The binder covers a largely helical surface of the Type I-A CRISPR-associated protein Csa5 from Thermofilaceae. This surface mixes nonpolar patches with charged side chains and is bordered by the target's N-terminal loop. The binder is a 66-residue minibinder with three helices. All structures and binding effects described here are computed, and none is measured.

Target sequence: MDKGTRTRNLARVLAILNVEQGSYTYIDKLSQAVSRDLALYYIREALRDYHSLVNRGFQSEEAKKTSEYVIFSELESEIELIRSIQDPVKLREELSMIAAQALAESGRLLYLEEKKATNSEKSGE

Starting binder: SPMTLEERYRVLFEGGEEVAEGAMDREYLEYQYEGAKYVIKTYPNDPDKVALARSYAEKAERLLNA

Computed backbone of the complex, before any changes:
């Protein structure tokens, strides 16, 4: 029984990349990947881009270390889940849910930025 | 002023919590629902994004109303 939508740190990473790069490339590629190996390839490429982004973009060393912990310890278990799913239908469902959740996460970030910008600009004239 | 990279990280990674068996808490699920609807509003002419976001929004809505 599904008591709620499961948290997925992969989706959070993909959402950050999407907003920072202005590109849905990894989300689209993951949602359309035709094989486990291709999906894992795109995930690894995304994690490489994210690591680079964190290294040049985080100001706090504490925040950087926390993000690196998430990358190495928590994301590996999510990746191992993808490796372990035997049923190709369930694998497709998991990949689609990661992509869908990443879209929702990116939408939330974009909404918050629009709300902030709109409030700043209502004082005009 | 757009959010910094660190602020975006905190919004996503520190804004969601698991309450039982890996489930999102209700407040985080509401944020997920809002985000999915925003994608639909923003990209109404992109059928793949709309379909993906709609499926997630419908799941979130059902869970919020359970």
């Amino acid at each position: 029984m599904d008591k709620g939508t499961r948290t997925r740190n992969l989706a959070r990473v993909l959402a950050i990349l999407n907003v920072e790069q202005g590109s849905y490339t990894y989300i689209d590629k993951l949602s359309q990947a035709v094989s486990r190996d291709l999906a894992l390839y795109y995930i690894r490429e995304a994690l490489r881009d994210y690591h680079s982004l964190v290294n040049r973009g985080f100001q706090s060393e504490e925040a950087k270390k926390t993000s690196e912990y998430v990358i190495f310890s928590e994301l590996e278990s999510e990746i191992e889940l993808i490796r372990s799913i035997q049923d190709p239908v369930k694998l497709r469902e998991e990949l689609s849910m990661i992509a869908a959740q990443a879209l929702a996460e990116s939408g939330r970030l974009l909404y918050l930025e629009e709300k902030k910008a709109t409030n700043s600009e209502k004082s005009g004239e | 002023s757009p959010m910094t990279l660190e602020e975006r990280y905190r919004v996503l990674f520190e804004g969601g919590e698991e309450v039982a068996e890996g489930a999102m808490d209700r407040e985080y699920l509401e944020y997920q629902y809002e985000g999915a609807k925003y994608v639909i509003k923003t990209y109404p002419n992109d059928p793949d994004k709309v379909a993906l976001a709609r499926s997630y929004a419908e799941k979130a809505e059902r869970l919020l109303n359970a």

Each step is compared with the parent sequence, the best design up to that point. Substitutions are always in the binder.

## Step 1: positions 11, 34 and 56

With Val11Ala, Glu34Arg and Tyr56Leu, predicted affinity falls sharply, and the complex cannot be modelled reliably. In the parent sequence, Val11 rests on target Leu109 and Leu112, Glu34 hydrogen-bonds to target Tyr111, and Tyr56 lies across target Thr5, Met97, Ala100, Gln101 and Ala104. Two side chains shrink and one reverses charge, so the cause is ambiguous.

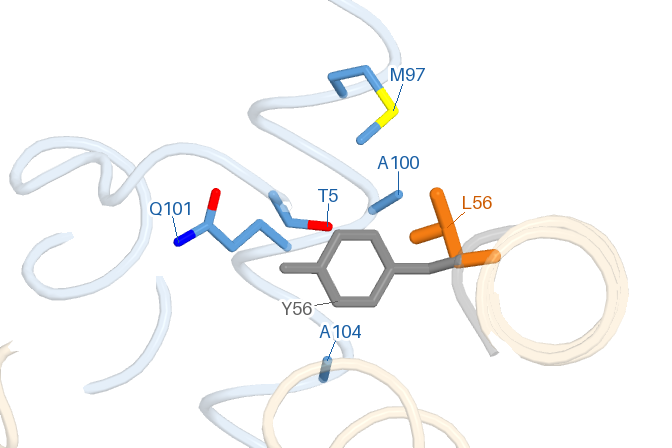
Tyr56Leu laid onto the parent pose near target Met97, Ala100 and Gln101, with the old side chain gray, the new one orange and target residues blue. Here and below, any dashes link polar atoms that lie close in one sampled model; a bond that most other predictions lack is treated as absent in the text.

## Step 2: positions 3, 11 and 12

Met3His, Val11Tyr and Leu12Gln are expected to hurt badly. No dependable pose emerges. Met3 originally leans on target Glu113, and Leu12 sits among target Arg12, Ile16, Glu105 and Leu109. A polar amide may suit that partly greasy site poorly, and tyrosine may crowd position 11.

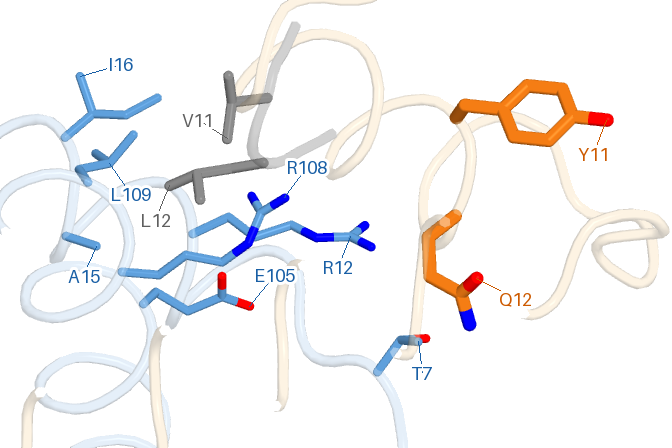
Leu12Gln and Val11Tyr laid onto the parent pose near target Arg12, Ile16 and Leu109.

## Step 3: positions 6, 18 and 56

Predicted affinity is far lower with Glu6Asp, Glu18Tyr and Tyr56Gln. The binder's placement becomes uncertain. Glu6 had hydrogen-bonded to the backbone of target Gln59 and Ser60, and Glu18 to target Thr7. Disturbing these bonds or removing the Tyr56 ring could each contribute.

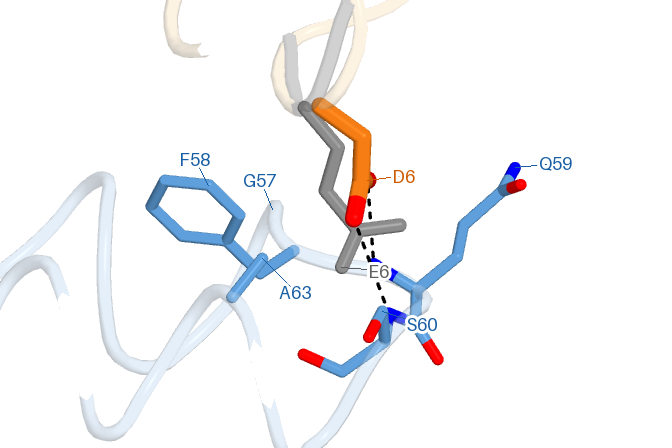
Glu6Asp beside target Phe58, Gln59 and Ser60.

## Step 4: position 56

Tyr56Leu alone is predicted to be strongly deleterious. Again there is no trustworthy pose, so this substitution could suffice to explain step 1. Leucine is hydrophobic but shorter and without a flat face, and probably cannot cover the stretch from target Met97 to Ala104 as the ring does.

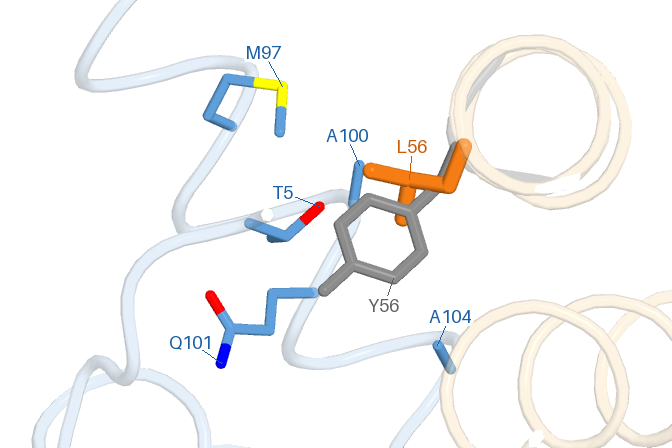
Tyr56Leu laid onto the parent pose near target Thr5, Met97, Ala100, Gln101 and Ala104.

## Step 5: position 18

With Glu18Asp, predicted affinity rises. Aspartate keeps the hydrogen bond and packing with target Thr7, adds a bond to its backbone, and touches target Arg6. Nearby, the binder's Gly16 gains a backbone hydrogen bond to target Arg12. The shorter acid seems to let the binder's loop settle more closely against the target. Asp18 joins the parent sequence.

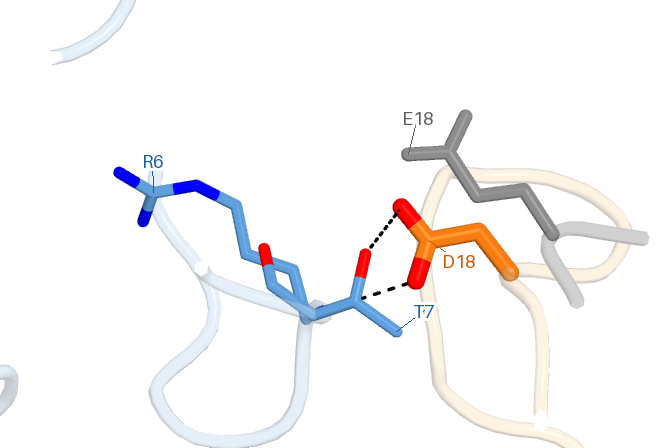
Glu18Asp beside target Arg6 and Thr7.

## Step 6: position 31

Tyr31Arg causes a large decrease in predicted affinity. Tyrosine lies against target Arg108, whereas arginine only grazes target Ala104, and the hydrogen bonds from the binder's Gly16 and Asp18 disappear. A ring can rest along an arginine side chain, while a second positive charge is plausibly repelled.

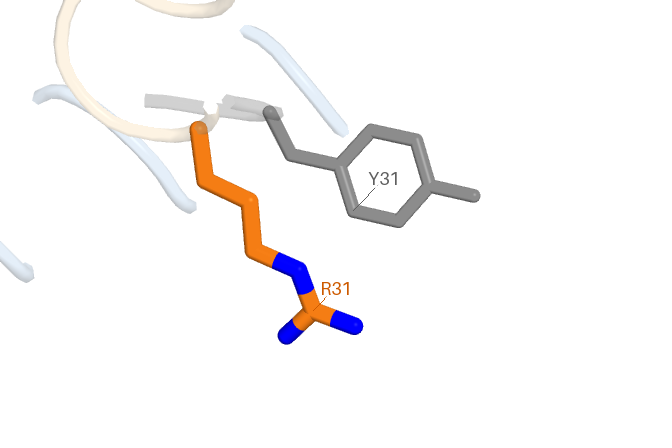
Tyr31Arg, with the old binder laid onto the new pose and no target residue near enough to draw.

## Step 7: positions 3, 12 and 48

Together, Met3Leu, Leu12Ile and Asp48Gln are expected to help. Leu3 keeps the contacts with target Glu113 and also reaches target Lys116, while Ile12 retains leucine's partners. The longer, neutral Gln48 hydrogen-bonds to target Gln32, which aspartate hardly reached. The binder's Gly22 also gains a backbone bond with target Thr5. Credit cannot be divided, and all three substitutions carry forward.

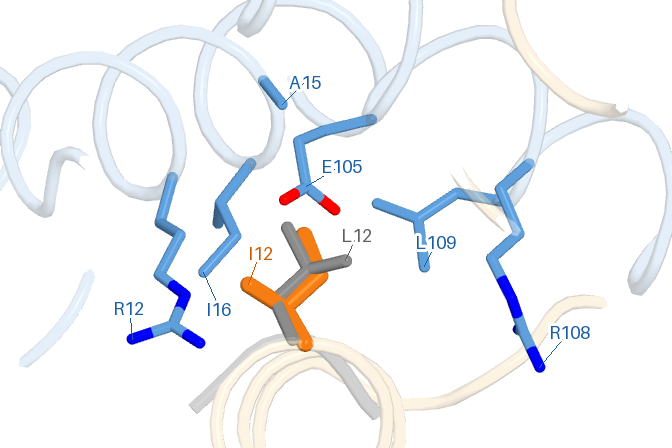
Leu12Ile among target Arg12, Ile16, Glu105 and Leu109.

## Step 8: positions 49, 56 and 62

Predicted affinity drops steeply with Lys49Leu, Tyr56His and Arg62Val, leaving no credible pose. Leucine cannot form the Lys49 salt bridge to target Asp28, and histidine offers a smaller ring than Tyr56, which here also hydrogen-bonds to target Gln101. Arg62 has no lasting contact to lose, so the other two are likelier causes.

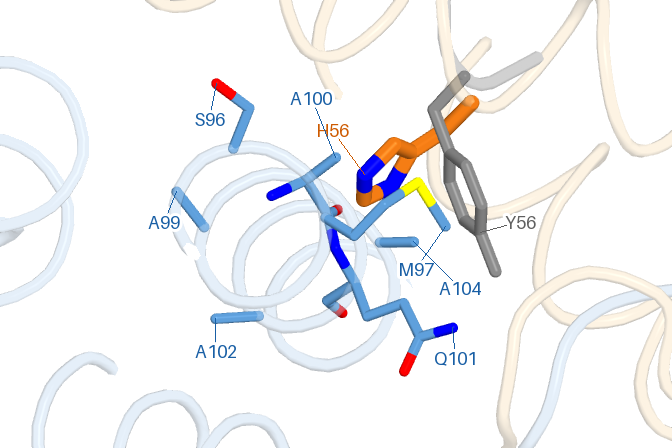
Tyr56His laid onto the parent pose near target Met97, Ala100, Gln101 and Ala104.

## Step 9: positions 5, 11 and 32

Leu5Tyr, Val11Phe and Gln32Phe lower predicted affinity greatly, and the docking becomes unreliable. Leu5 normally nestles against target Glu20, Leu53 and Phe58, and the binder's Gln32 hydrogen-bonds to target Glu105. Three new rings may overfill the interface, and phenylalanine cannot supply that bond.

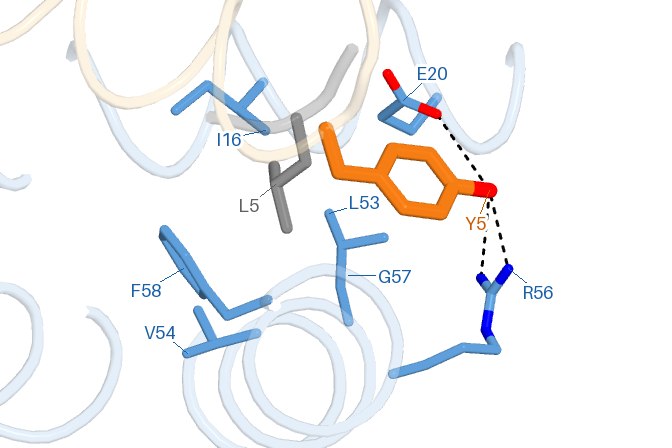
Leu5Tyr near target Glu20, Leu53 and Phe58.

## Step 10: positions 6, 12 and 49

Glu6Ser, Ile12Val and Lys49Pro are predicted to be highly deleterious. Ser6 loses the bond to target Gln59, and Val12 loses packing on target Glu105 and the backbone bond to target Arg12. Pro49 gives up the salt bridge to target Asp28 and packing on target Tyr24. Proline also lacks a backbone NH and may distort the third helix, making it a leading suspect.

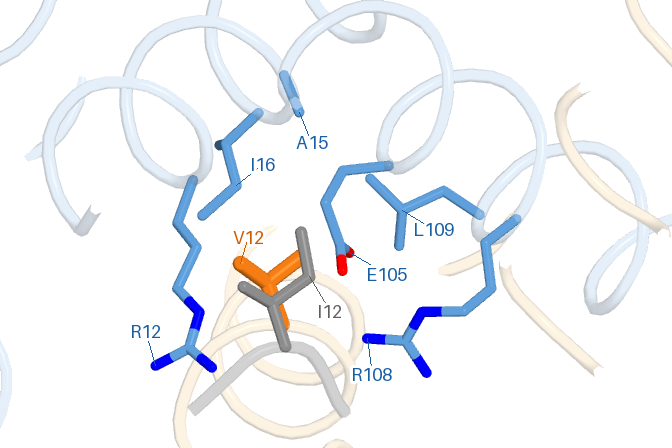
Ile12Val among target Arg12, Ile16, Glu105 and Leu109.

## Step 11: positions 11, 18 and 24

Predicted affinity is much lower for Val11Leu, Asp18Asn and Met24Phe. The model finds no convincing arrangement. Asp18 gives up its charge beside target Arg6, a rigid ring replaces flexible Met24 along target Thr5 to Thr7, and position 11 grows beside target Leu109 and Leu112. Any of these could matter.

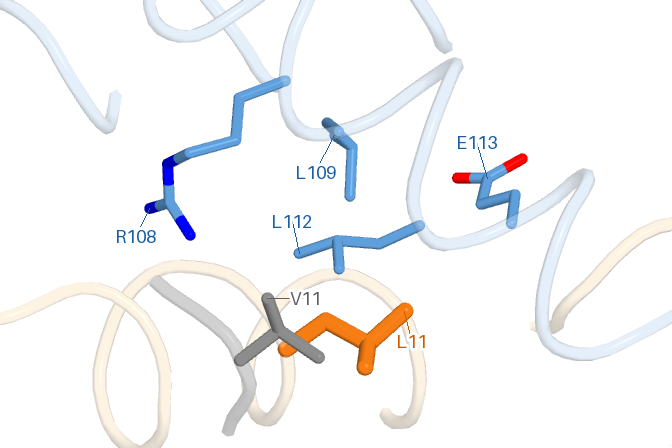
Val11Leu beside target Leu109 and Leu112.

## Step 12: positions 3, 12 and 31

With Leu3Met, Ile12Leu and Tyr31Phe, predicted affinity decreases markedly. Met3 trades target Lys116 for Leu112, Leu12 keeps the same partners, and Phe31 still lies on target Arg108 while adding Leu112. The binder's Gly22 loses its bond with target Thr5. Two substitutions undo part of step 7, but the contacts do not account for so large a loss.

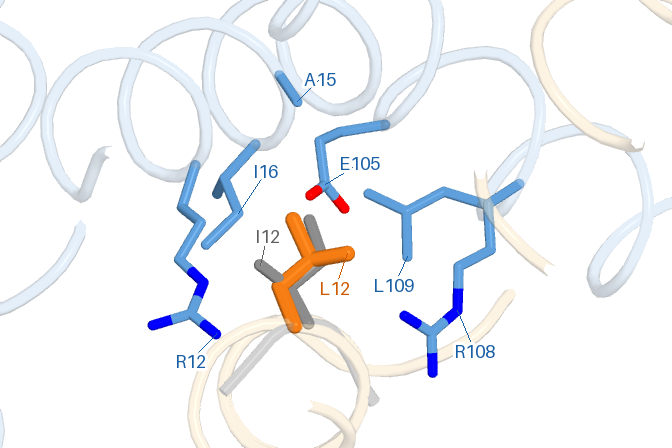
Ile12Leu among target Arg12, Ile16, Glu105 and Leu109.

## Step 13: positions 6, 13 and 39

Glu6Asn, Phe13Asp and Val39Asn are expected to hurt severely. The binding mode is left unresolved. In the parent sequence, Glu6 contacts target Phe58 and Gln59, Phe13 touches target Arg12 and Ile71, and Val39 meets target Leu103. Replacing two hydrophobic groups with polar ones probably weakens packing and makes burial costly.

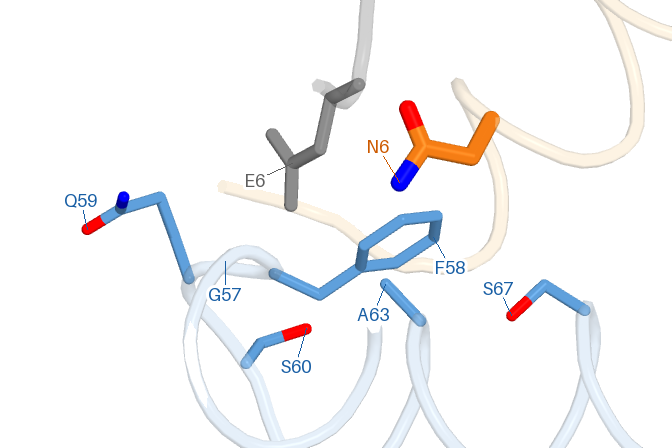
Glu6Asn laid onto the parent pose near target Phe58, Gln59 and Ser60.

## Step 14: positions 8, 12 and 43

Predicted affinity increases with Arg8Lys, Ile12Val and Tyr43Met. Lys8 preserves the salt bridges to target Glu20 and Glu113, Val12 keeps isoleucine's contacts, and Met43 still rests on target Tyr24. Elsewhere, the binder's Phe13 picks up target Ile16. Such similar contacts leave the gain unexplained, though valine's fit here suggests it was not the main problem in step 10. All three enter the parent sequence.

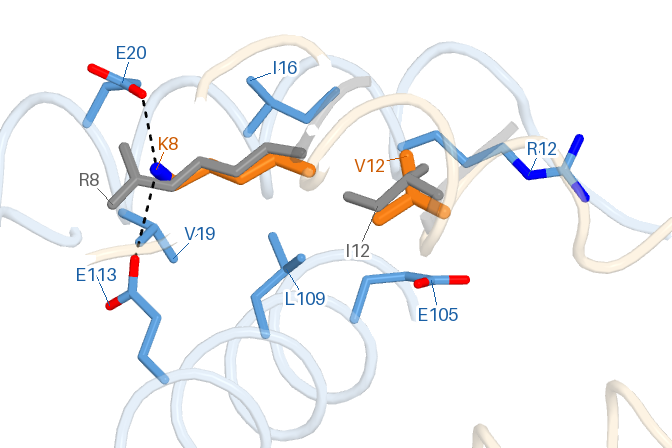
Arg8Lys and Ile12Val near target Arg12, Ile16, Glu20 and Glu113.

## Step 15: position 3

Leu3Phe is predicted to be neutral. The ring spreads over target Leu112, Glu113 and Lys116, but position 3 loses its backbone bond to Glu113, and the binder's Gln48 loses its bond to target Gln32. Gains and losses may cancel, and Leu3 stays.

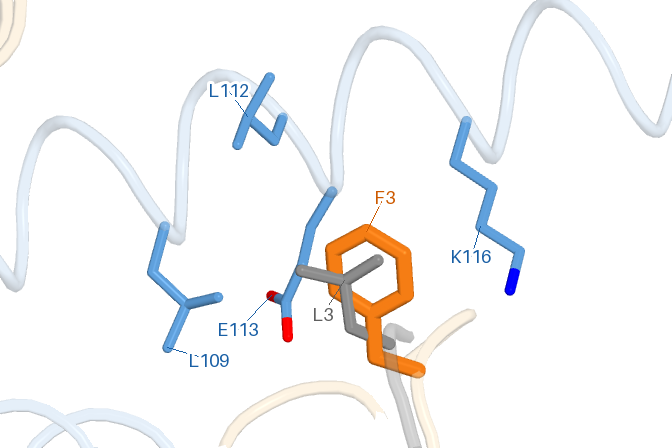
Leu3Phe beside target Leu112, Glu113 and Lys116.

## Step 16: position 3

Leu3Met leaves predicted affinity essentially unchanged. Methionine reproduces leucine's packing and backbone bond with target Glu113, suggesting a tolerant position and pointing to the other substitutions in step 12. The parent sequence is kept.

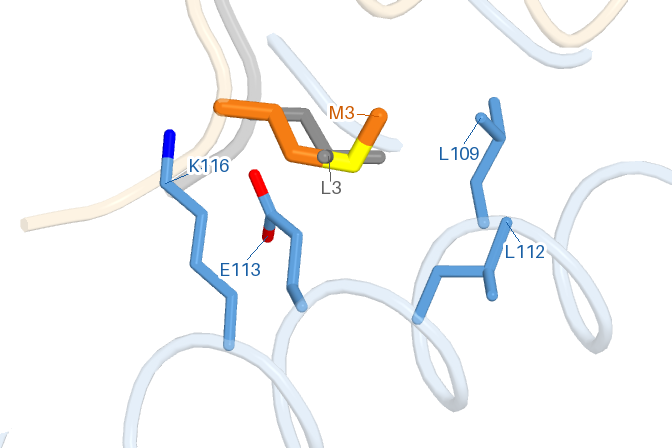
Leu3Met beside target Glu113 and Lys116.

## Step 17: positions 1, 3 and 56

For Ser1Gln, Leu3Ile and Tyr56Arg, predicted affinity falls a long way, and no pose is well supported. Ser1 only skims target Lys116 and Ser120, and position 3 has accepted other hydrophobic residues. Putting a charge in place of the ring over target Ala100 and Ala104 is the likeliest cause, although it is not isolated.

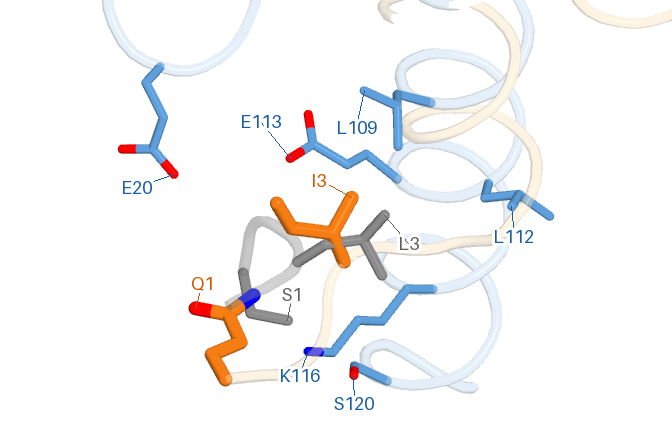
Leu3Ile and Ser1Gln laid onto the parent pose near target Glu113, Lys116 and Ser120.

## Step 18: position 6

Glu6Arg makes little difference to predicted affinity. By now Glu6 merely brushes target Phe58, and arginine packs against it. Tolerance of a charge reversal suggests that this position contributes little in the current design. Glu6 remains.

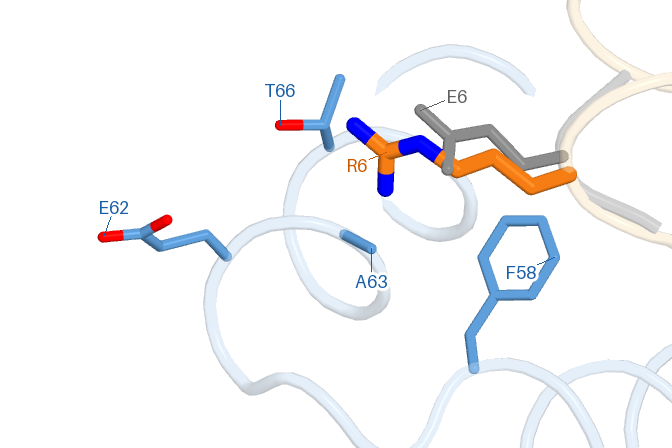
Glu6Arg beside target Phe58.

## Step 19: positions 23, 48 and 62

Predicted affinity holds about level with Ala23Glu, Gln48Asn and Arg62Met. Position 23 stays marginal beside target Thr5, the shorter Asn48 loses the bond to target Gln32, and Met62 drops a salt bridge to target Asp2. These polar contacts appear dispensable, and the parent sequence stands.

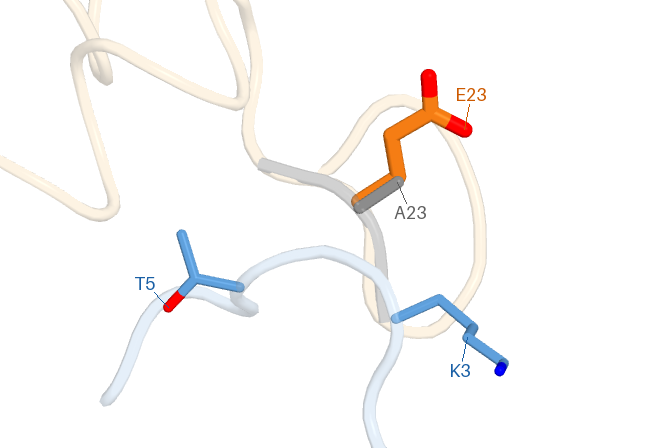
Ala23Glu near target Lys3 and Thr5.

## The final design

The best design comes from step 14 and differs from the start by Met3Leu, Arg8Lys, Leu12Val, Glu18Asp, Tyr43Met and Asp48Gln. Its predicted affinity is far higher, and its interface is modelled with confidence.

Final binder: SPLTLEEKYRVVFEGGEDVAEGAMDREYLEYQYEGAKYVIKTMPNDPQKVALARSYAEKAERLLNA

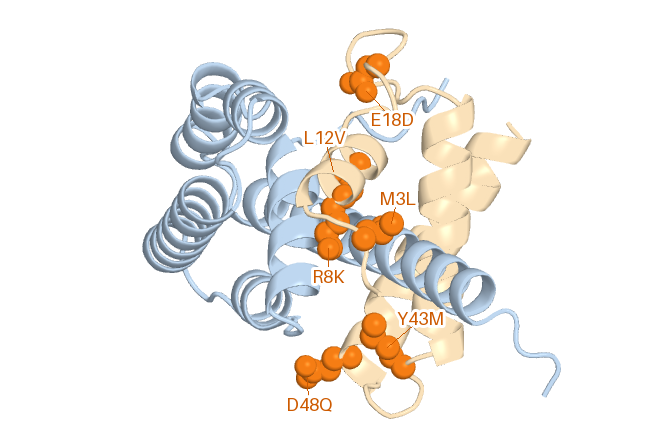
The final complex, with the target pale blue, the binder pale orange and side chains that differ from the start as orange spheres.

## What the predictions favor

The clearest preferences come from single substitutions. The predictions favor tyrosine at binder position 56 over target Met97 to Ala104, tyrosine at 31 against target Arg108, and a short acid at 18 beside target Arg6 and Thr7.

The modelled contacts and combined substitutions give weaker support for the rest. Aliphatic residues at binder positions 5, 11 and 12 and phenylalanine at 13 cover the region around target Ile16, Leu53 and Leu109, while Val39 meets target Leu103. Positive side chains at binder positions 8 and 49 pair with target Glu20 and Glu113, and with target Asp28, respectively. The binder's Tyr28 and Gln32 hydrogen-bond to target Glu105. Binder positions 3, 6, 23, 48 and 62 allow some variation.

The predictions argue against leucine at 56 and arginine at 31. More tentatively, they disfavor any other replacement of Tyr56, resizing Val11, adding polar groups to the hydrophobic contacts, and removing Lys49, especially in favor of proline.